Mutations in a minibinder against ribonuclease VapC

An arginine on a helix of the ribonuclease VapC, from Actinomycetota, marks one end of the site studied here. Small and hydrophobic side chains follow it along that helix, and a largely acidic stretch lies alongside. All structures and outcomes were computed, and none was measured in a laboratory.

Target sequence: MDRVASPGRRQLRERSGGHPAGGRAADIGVALLIDTSLLVAFERDDAAVESLGDEERAISVVTVSELLHGVLRVRGPQQMRRRAVVETILAAFDAIPITEPVARIHAEIWARLSARGSVIGNHDLWIAATALSYGFGVATRNARDFERVAGLRVLGFAA

Starting binder, 63 residues: MSEIEKEIEKLVYYYQEMKKIEKELEEDKDEEKKEEKEKEKRQIKFYMRESLRKIRKLRKELQ

A model of the two together, with the target as the first chain:
């Protein structure tokens, strides 16, 4: 709530990460990029939001696309109902764009994973690249997928 | 209509009101009116958030 109402989203891009005492998000010392899997959990339960503590939070524009794709696939009056829910959730976060620096990091990760025969989802790879580009950790319910990315700080949440 | 369905329709109403205000903000150049509309937008966002919390609670009660 206070995170998304704050103009301080530019501060997240300009900072090397927060250094507050306490909490698991504070233990990794940087702002968190919330992946799609965890954001979907927020639809059902505020407890996951509270477990992140007071750390600055963001999402990727990829997550925006994933959630809105789900809305646009719904036919009839259910589409507007789904949209209202999704837009309420999205309004709580700033969305980080894909930039050329992000794309360069994406290519590096992709090449390294390919060399090992490792697979990560296309959208998750963009989320990981965004997080590395900005010095963010990733908060996710799919920690094993993201832990394959070297140098990425991962905060995992059980399903 | 169930309580969940009624609350979802309320959330749809708030979302539509927010979109109207966003359009008015794009079209209006009066700074005092923009400030008042921004206050209304914040209030509507609060109501949307509370409506979503109620939907979640009602769903848990059905479990």

Below, three-letter names denote target residues unless marked as the binder's, and all mutations were in the binder. Its first helix lay along Met80 to Glu87, while its second reached Thr88, Ile89 and Phe42 to Asp46. Each trial was built on and compared with the incumbent, the best design up to that point.

Trial 1 changed glutamate 9 to glutamine and valine 12 to threonine. The glutamate had formed a salt bridge with Arg81, and the valine had rested against Met80 and Arg81. Predicted binding was much weaker, with no reliable placement of the binder. Removing a charge and adding a hydroxyl at a nonpolar contact could each have contributed.

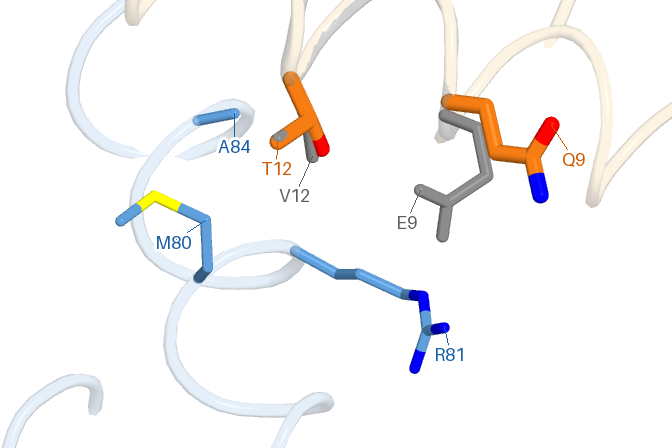
Glutamine 9 and threonine 12 overlaid on the earlier pose near Met80 and Arg81, with old side chains gray, new ones orange and target residues blue. The close-ups each come from a single predicted structure, whose polar contacts are dashed; the text counts only contacts that most of the models share.

Trial 2 combined leucine 11 to valine, tyrosine 15 to phenylalanine and lysine 60 to aspartate. The leucine had touched Ala84 and Val85, the tyrosine Met80, Arg83, Ala84 and Glu87, and the lysine had paired with Asp45. The set was predicted to be very harmful, and the pose was uncertain. A shorter side chain, a missing hydroxyl and an acid facing an acid were all plausible causes.

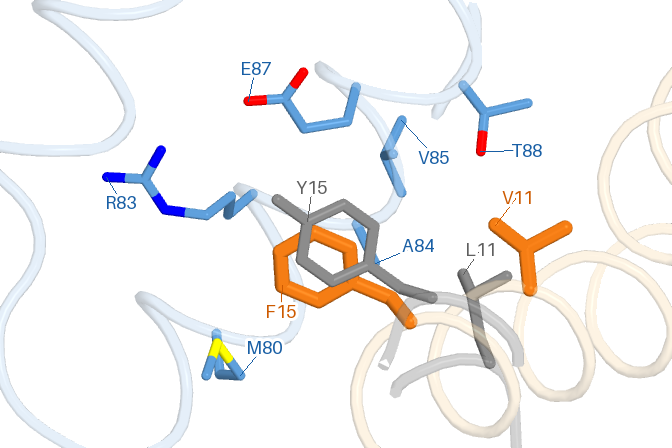
Leucine 11 to valine and tyrosine 15 to phenylalanine, near Met80, Ala84, Val85 and Glu87.

In trial 3, isoleucine 4 went to leucine, glutamate 5 to aspartate and arginine 49 to methionine. The first two had no lasting contacts, and the arginine only grazed Thr88. Predicted binding was stronger, and this variant became the incumbent. Leucine 4 stayed clear of the target, aspartate 5 formed a salt bridge with Arg81, and methionine 49 met Ala91 and Ala92. The binder's Arg59 also paired with Glu43. Better charge pairing and nonpolar packing may both have helped.

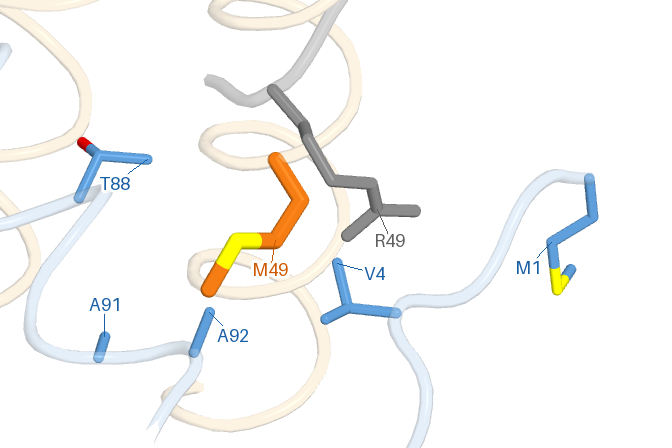
Arginine 49 to methionine, near Thr88, Ala91 and Ala92.

Trial 4 changed aspartate 5 to valine and glutamate 9 to glutamine, replacing the acids paired with Arg81. The mutations were predicted to be harmful. Neither new residue kept a steady contact, and the binder's Met49 and Arg59 lost their recent gains. Leaving Arg81 without an acidic partner probably loosened the interface.

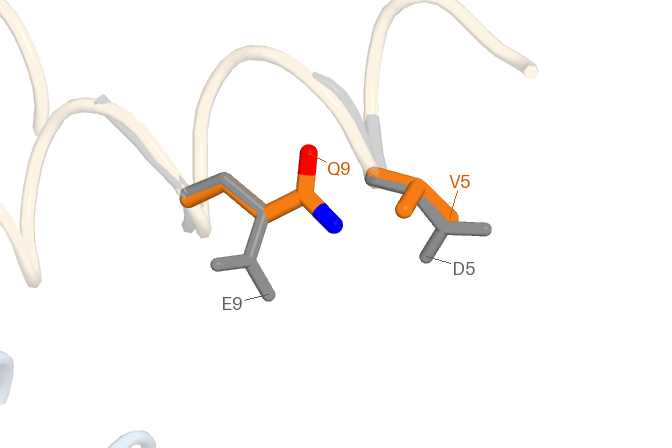
Aspartate 5 to valine and glutamate 9 to glutamine, with the old binder overlaid on the new pose and no target residue near enough to draw.

Trial 5 changed isoleucine 8 to tyrosine and glutamate 9 to aspartate, at positions that had respectively leaned on Arg81 and paired with its charge. Predicted binding was stronger, and both mutations were carried forward. Tyrosine 8 lay against Arg81 and Val85 and hydrogen-bonded to Glu43, while aspartate 9 kept the salt bridge. The ring's wider reach may have outweighed the contacts lost by the binder's Met49 and Arg59, although its effect was not isolated.

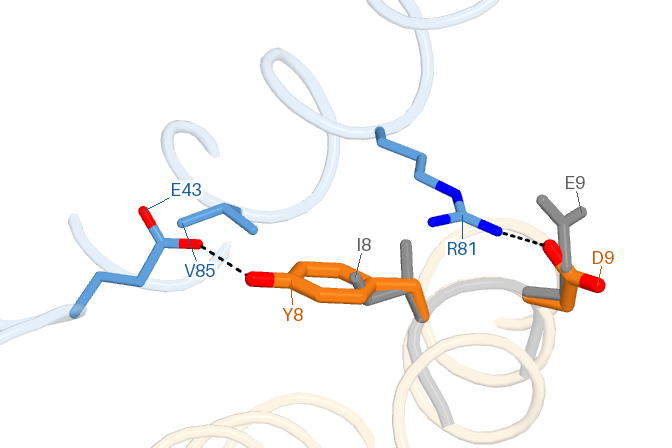
Isoleucine 8 to tyrosine and glutamate 9 to aspartate, with Glu43, Arg81 and Val85.

Trial 6 paired aspartate 9 to glutamine with valine 12 to leucine. Both old residues had touched Arg81, and the valine also Met80. Predicted binding weakened. Glutamine 9 found no steady partner, leucine 12 traded Arg81 for Ala84, and the binder's Tyr15 left Met80. The lost charge was again a likely cause, though the bulkier leucine may have shifted the helix.

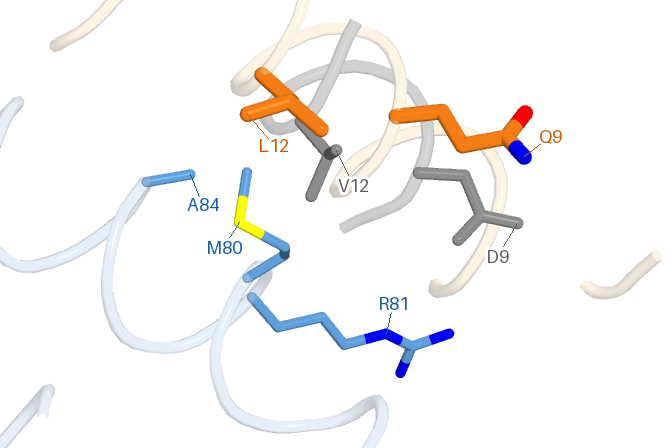
Aspartate 9 to glutamine and valine 12 to leucine, beside Met80, Arg81 and Ala84.

Trial 7 introduced aspartate 9 to proline, leucine 52 to histidine and arginine 56 to lysine. The aspartate had paired with Arg81, the leucine had touched Val85 and Thr88, and the arginine Phe42 and Glu43. Predicted binding was far weaker. Histidine 52 hydrogen-bonded to Glu43 and lysine 56 paired with Asp46, but the salt bridges to Arg81 vanished. Proline lacks a charge and disrupts helices, which may explain why the new polar contacts did not compensate.

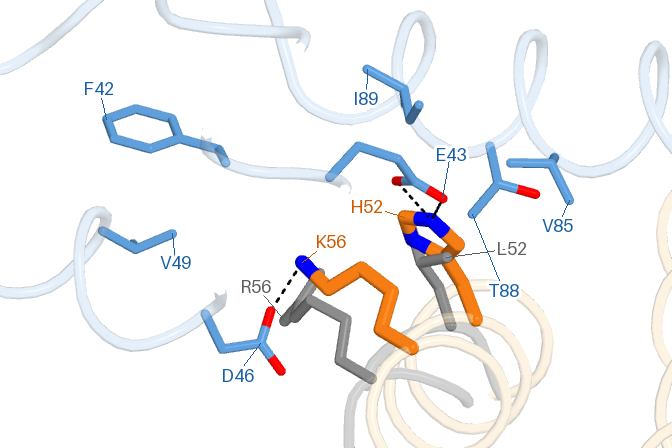
Leucine 52 to histidine and arginine 56 to lysine, near Phe42, Glu43, Asp46 and Thr88.

Trial 8 changed leucine 11 to tyrosine, tyrosine 15 to tryptophan and arginine 59 to leucine. The first two had flanked Ala84, and the arginine had sat near the like-charged Arg44. The combination was predicted to be very harmful and gave no dependable pose. The larger rings may have crowded the close approach to the target helix.

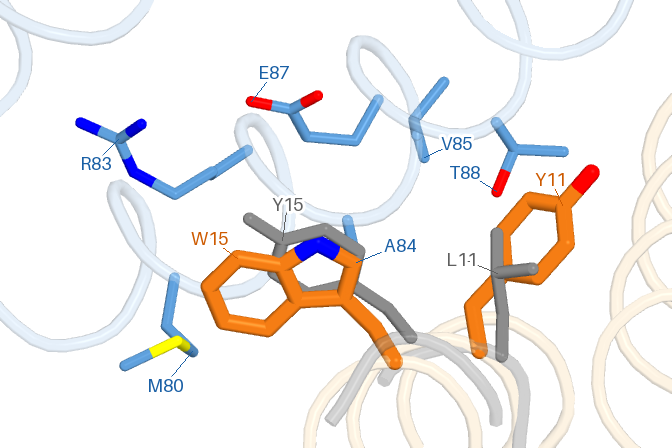
Leucine 11 to tyrosine and tyrosine 15 to tryptophan, around Arg83, Ala84, Val85 and Glu87.

Trial 9 combined tyrosine 8 to glutamate, tyrosine 15 to phenylalanine and leucine 52 to isoleucine. Tyrosine 8 had touched Glu43, Arg81 and Val85, tyrosine 15 the patch around Ala84, and the leucine Val85 and Thr88. Predicted binding was much weaker, and the binder's position was unresolved. One possible cause was the exchange of a packing ring for an acid near Glu43.

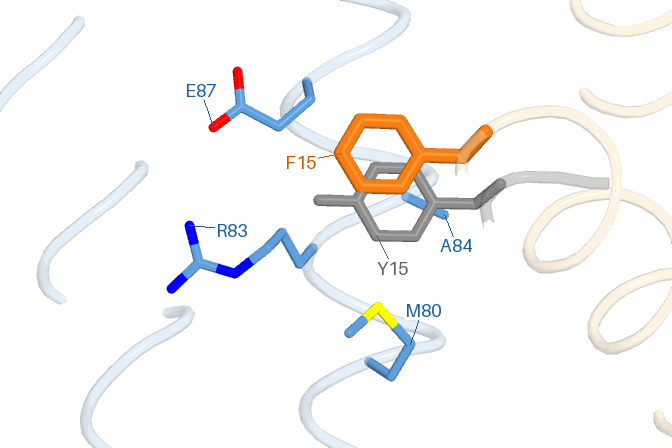
Tyrosine 15 to phenylalanine, beside Met80, Arg83, Ala84 and Glu87.

Trial 10 changed tyrosine 15 to arginine and glutamine 16 to isoleucine. The tyrosine had spanned Met80 to Glu87, whereas the glutamine only brushed Met80. The pair was predicted to be strongly harmful. Arginine 15 kept Arg83, Ala84 and Glu87 but lost Met80, and isoleucine 16 made no lasting contact. Loss of the ring probably mattered, perhaps compounded by a positive charge beside Arg83.

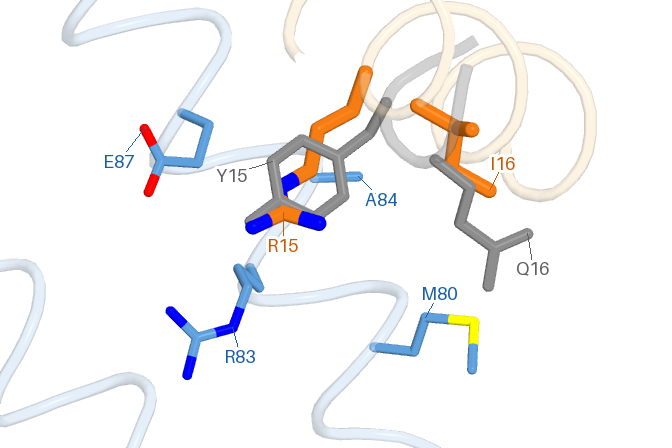
Tyrosine 15 to arginine and glutamine 16 to isoleucine, with Met80, Arg83, Ala84 and Glu87.

Trial 11 coupled tyrosine 15 to arginine with aspartate 5 to serine, altering the residue over Ala84 and a partner of Arg81. Predicted binding was far weaker, and no trustworthy pose emerged. The first helix had presumably given up both aromatic packing and charge attraction.

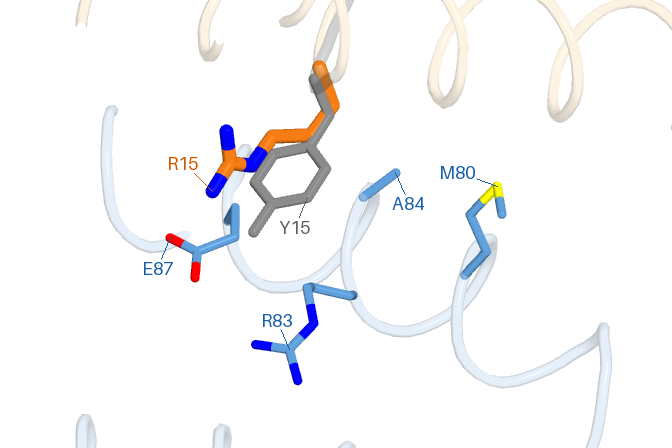
Tyrosine 15 to arginine, near Met80, Arg83, Ala84 and Glu87.

In trial 12, tyrosine 15 to arginine was joined by methionine 48 to leucine and arginine 56 to leucine. The old residues had touched the Ala84 patch, Thr88, and Phe42 and Glu43, respectively. The set was predicted to be very harmful. Arginine 15 moved toward Thr88, leucine 48 scarcely reached Thr88, and leucine 56 kept its predecessor's neighbors. Arginine 15 no longer met Arg83, so the missing tyrosine fitted these variants better than repulsion alone.

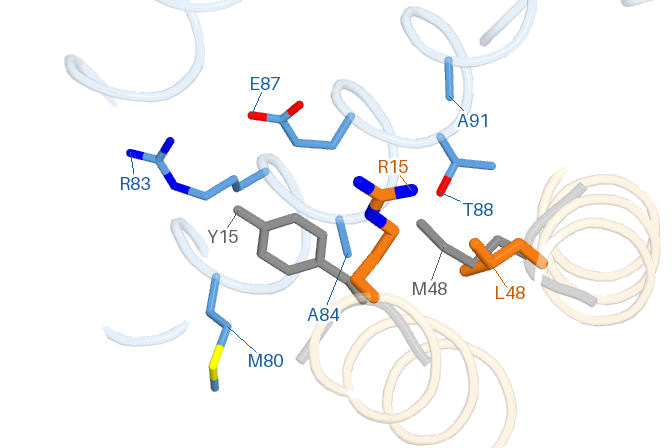
Tyrosine 15 to arginine and methionine 48 to leucine, near Ala84, Glu87 and Thr88.

Trial 13 changed tyrosine 15 to phenylalanine, leucine 52 to phenylalanine and lysine 60 to glycine. The tyrosine had covered the Ala84 patch and the leucine Val85 and Thr88, while the lysine no longer had a steady partner. Predicted binding was weaker. Phenylalanine 15 kept the tyrosine's contacts, phenylalanine 52 reached Phe42, Glu43, Thr88 and Ile89, and glycine 60 remained free. These contacts did not explain the decline.

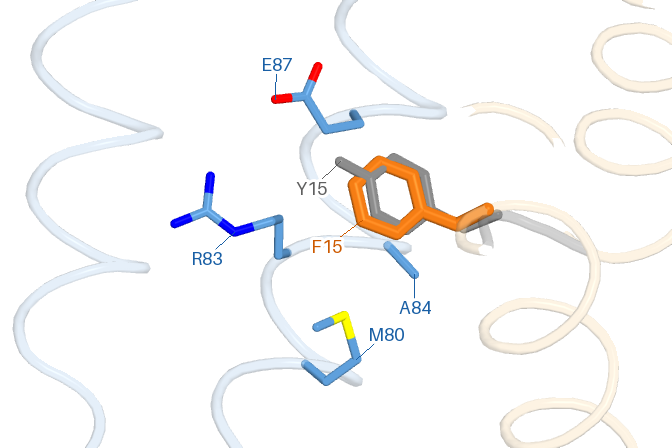
Tyrosine 15 to phenylalanine, with Met80, Arg83, Ala84 and Glu87.

Trial 14 changed aspartate 5 to serine, tyrosine 8 to lysine and aspartate 9 to serine, all at positions touching Arg81. Predicted binding was much weaker, and the complex could not be modelled with confidence. The mutations turned an acidic patch into a basic one, which would be expected to repel the arginine.

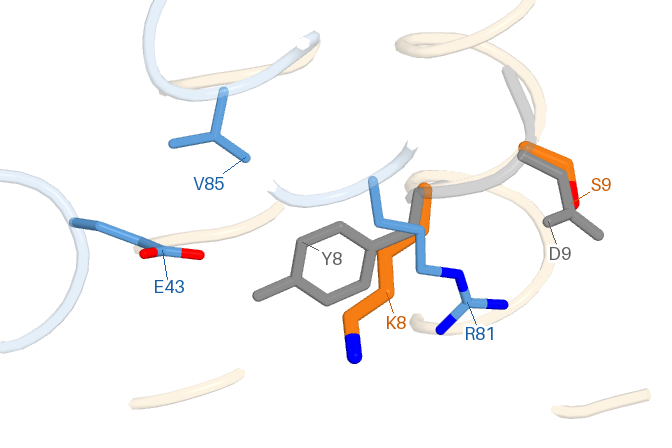
Tyrosine 8 to lysine and aspartate 9 to serine, overlaid on the earlier pose near Glu43, Arg81 and Val85.

Trial 15 combined tyrosine 8 to phenylalanine, leucine 52 to arginine and lysine 60 to arginine. The tyrosine had bridged Glu43 to Arg81 and Val85, the leucine had touched Val85 and Thr88, and the lysine was unengaged. The mutations were predicted to be strongly harmful. Phenylalanine 8 kept the packing without the hydrogen bond, and arginine 60 found no partner. Arginine 52 paired with Glu43 but left Val85, and its charge was probably ill suited to this largely nonpolar spot.

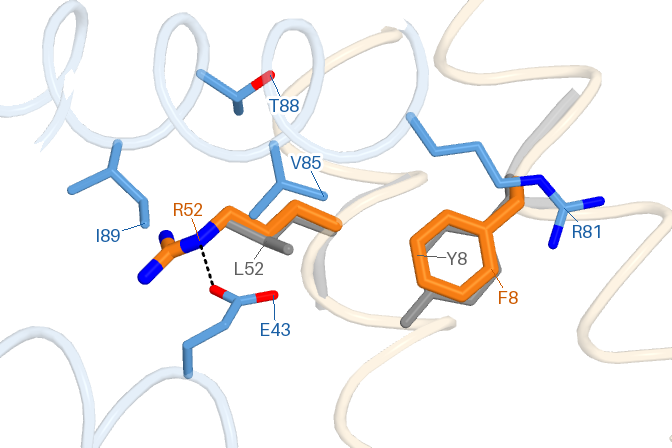
Tyrosine 8 to phenylalanine and leucine 52 to arginine, among Glu43, Arg81, Val85 and Thr88.

Trial 16 changed leucine 52 to methionine, arginine 56 to tryptophan and arginine 59 to glutamine. Their respective neighbors had been Val85 and Thr88, Phe42 and Glu43, and Arg44. Predicted binding weakened. Methionine 52 preserved the leucine's contacts and glutamine 59 stood clear of the target, but tryptophan 56 lost Phe42. Arginine may have suited this acidic region better than a bulky neutral ring.

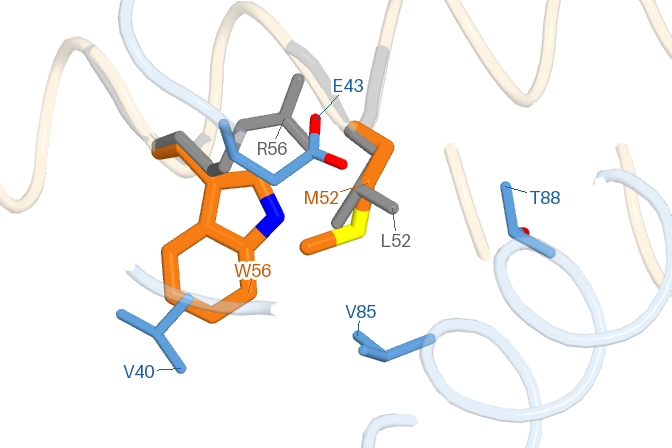
Leucine 52 to methionine and arginine 56 to tryptophan near Glu43, Val85 and Thr88, with the old binder overlaid on the new pose.

Trial 17 introduced tyrosine 8 to aspartate, leucine 11 to valine and methionine 48 to isoleucine. The tyrosine had touched Glu43, Arg81 and Val85, the leucine Ala84 and Val85, and the methionine Thr88. Predicted binding was far weaker, with no reliable pose. The shorter side chains probably left the surface around Val85 poorly covered.

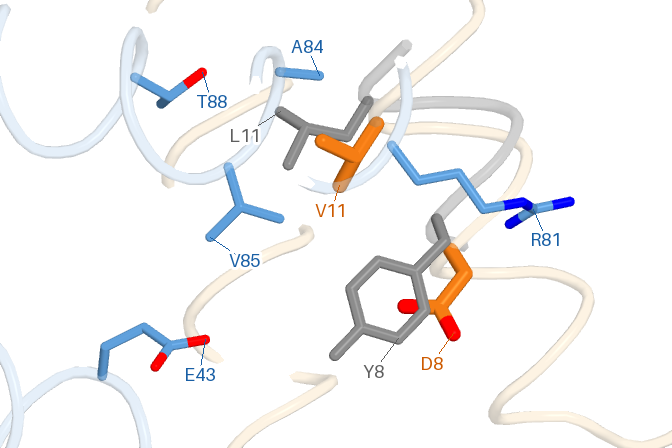
Tyrosine 8 to aspartate and leucine 11 to valine, near Glu43, Arg81, Ala84 and Val85.

Trial 18 changed glutamine 16 to leucine, lysine 45 to isoleucine and arginine 59 to tyrosine. The glutamine had grazed Met80, the lysine had rested on Ala91, and the arginine had faced Arg44. The set was predicted to be helpful and became the incumbent. Leucine 16 made no steady contact, and isoleucine 45 kept Ala91. Tyrosine 59 lay against Glu43 and Arg44 and hydrogen-bonded to the latter, plausibly replacing repulsion with attraction. The binder's Leu52 and Ile55 also met Glu43, and its Met49 regained Ala92. Its Tyr8 lost the hydrogen bond to Glu43, suggesting that this bond was dispensable.

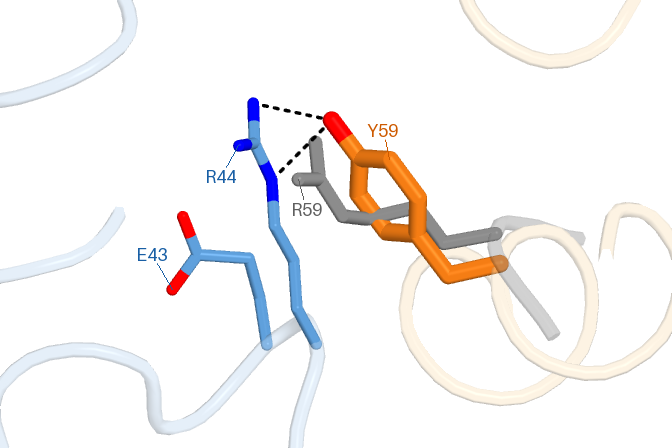
Arginine 59 to tyrosine beside Glu43 and Arg44, with the old binder overlaid on the new pose.

Trial 19 changed aspartate 5 to isoleucine, arginine 56 to histidine and lysine 60 to arginine. The aspartate had paired with Arg81, the arginine had touched Phe42 and Glu43 and paired with Glu50, and the lysine had rested on Asp46. Predicted binding was weaker. Histidine 56 hydrogen-bonded to the Phe42 backbone and arginine 60 paired with Asp46, but isoleucine 5 only skimmed Arg81. The lost salt bridges and reduced packing on Glu43 probably outweighed the gains.

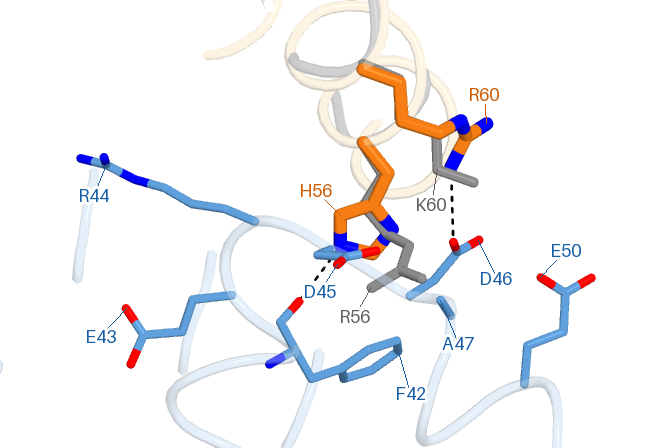
Arginine 56 to histidine and lysine 60 to arginine, near Phe42, Glu43, Asp46 and Glu50.

The best design overall came from trial 18 and retained the mutations of trials 3 and 5. Its interface was modelled with confidence, and its predicted binding was much stronger than that of the starting binder.

Final binder: MSELDKEYDKLVYYYLEMKKIEKELEEDKDEEKKEEKEKEKRQIIFYMMESLRKIRKLYKELQ

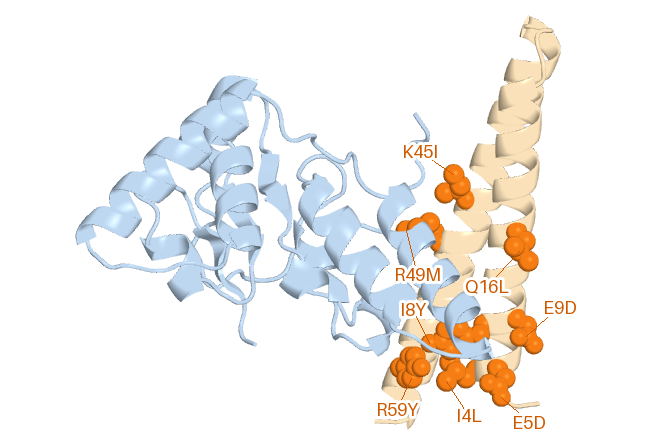
The final complex, with the target pale blue, the binder pale orange and side chains that differ from the start as orange spheres.

Because mutations came in groups, the preferences at single positions remained inferences. On the first helix, the predictions favored acids at binder positions 5 and 9 facing Arg81, tyrosine at 8 over Arg81 and Val85, leucine at 11 and valine at 12 for close packing, and tyrosine at 15 across Met80, Arg83, Ala84 and Glu87. On the second, they favored nonpolar residues at 45, 48, 49 and 52 along Val85 to Ala92, arginine at 56 reaching Phe42, Glu43 and Glu50, and tyrosine at 59 against Glu43 and Arg44. They weighed against neutralizing the partners of Arg81, placing a charge at 8 or a strongly polar residue at 52, resizing 11, and replacing the binder's Tyr15 or Arg56.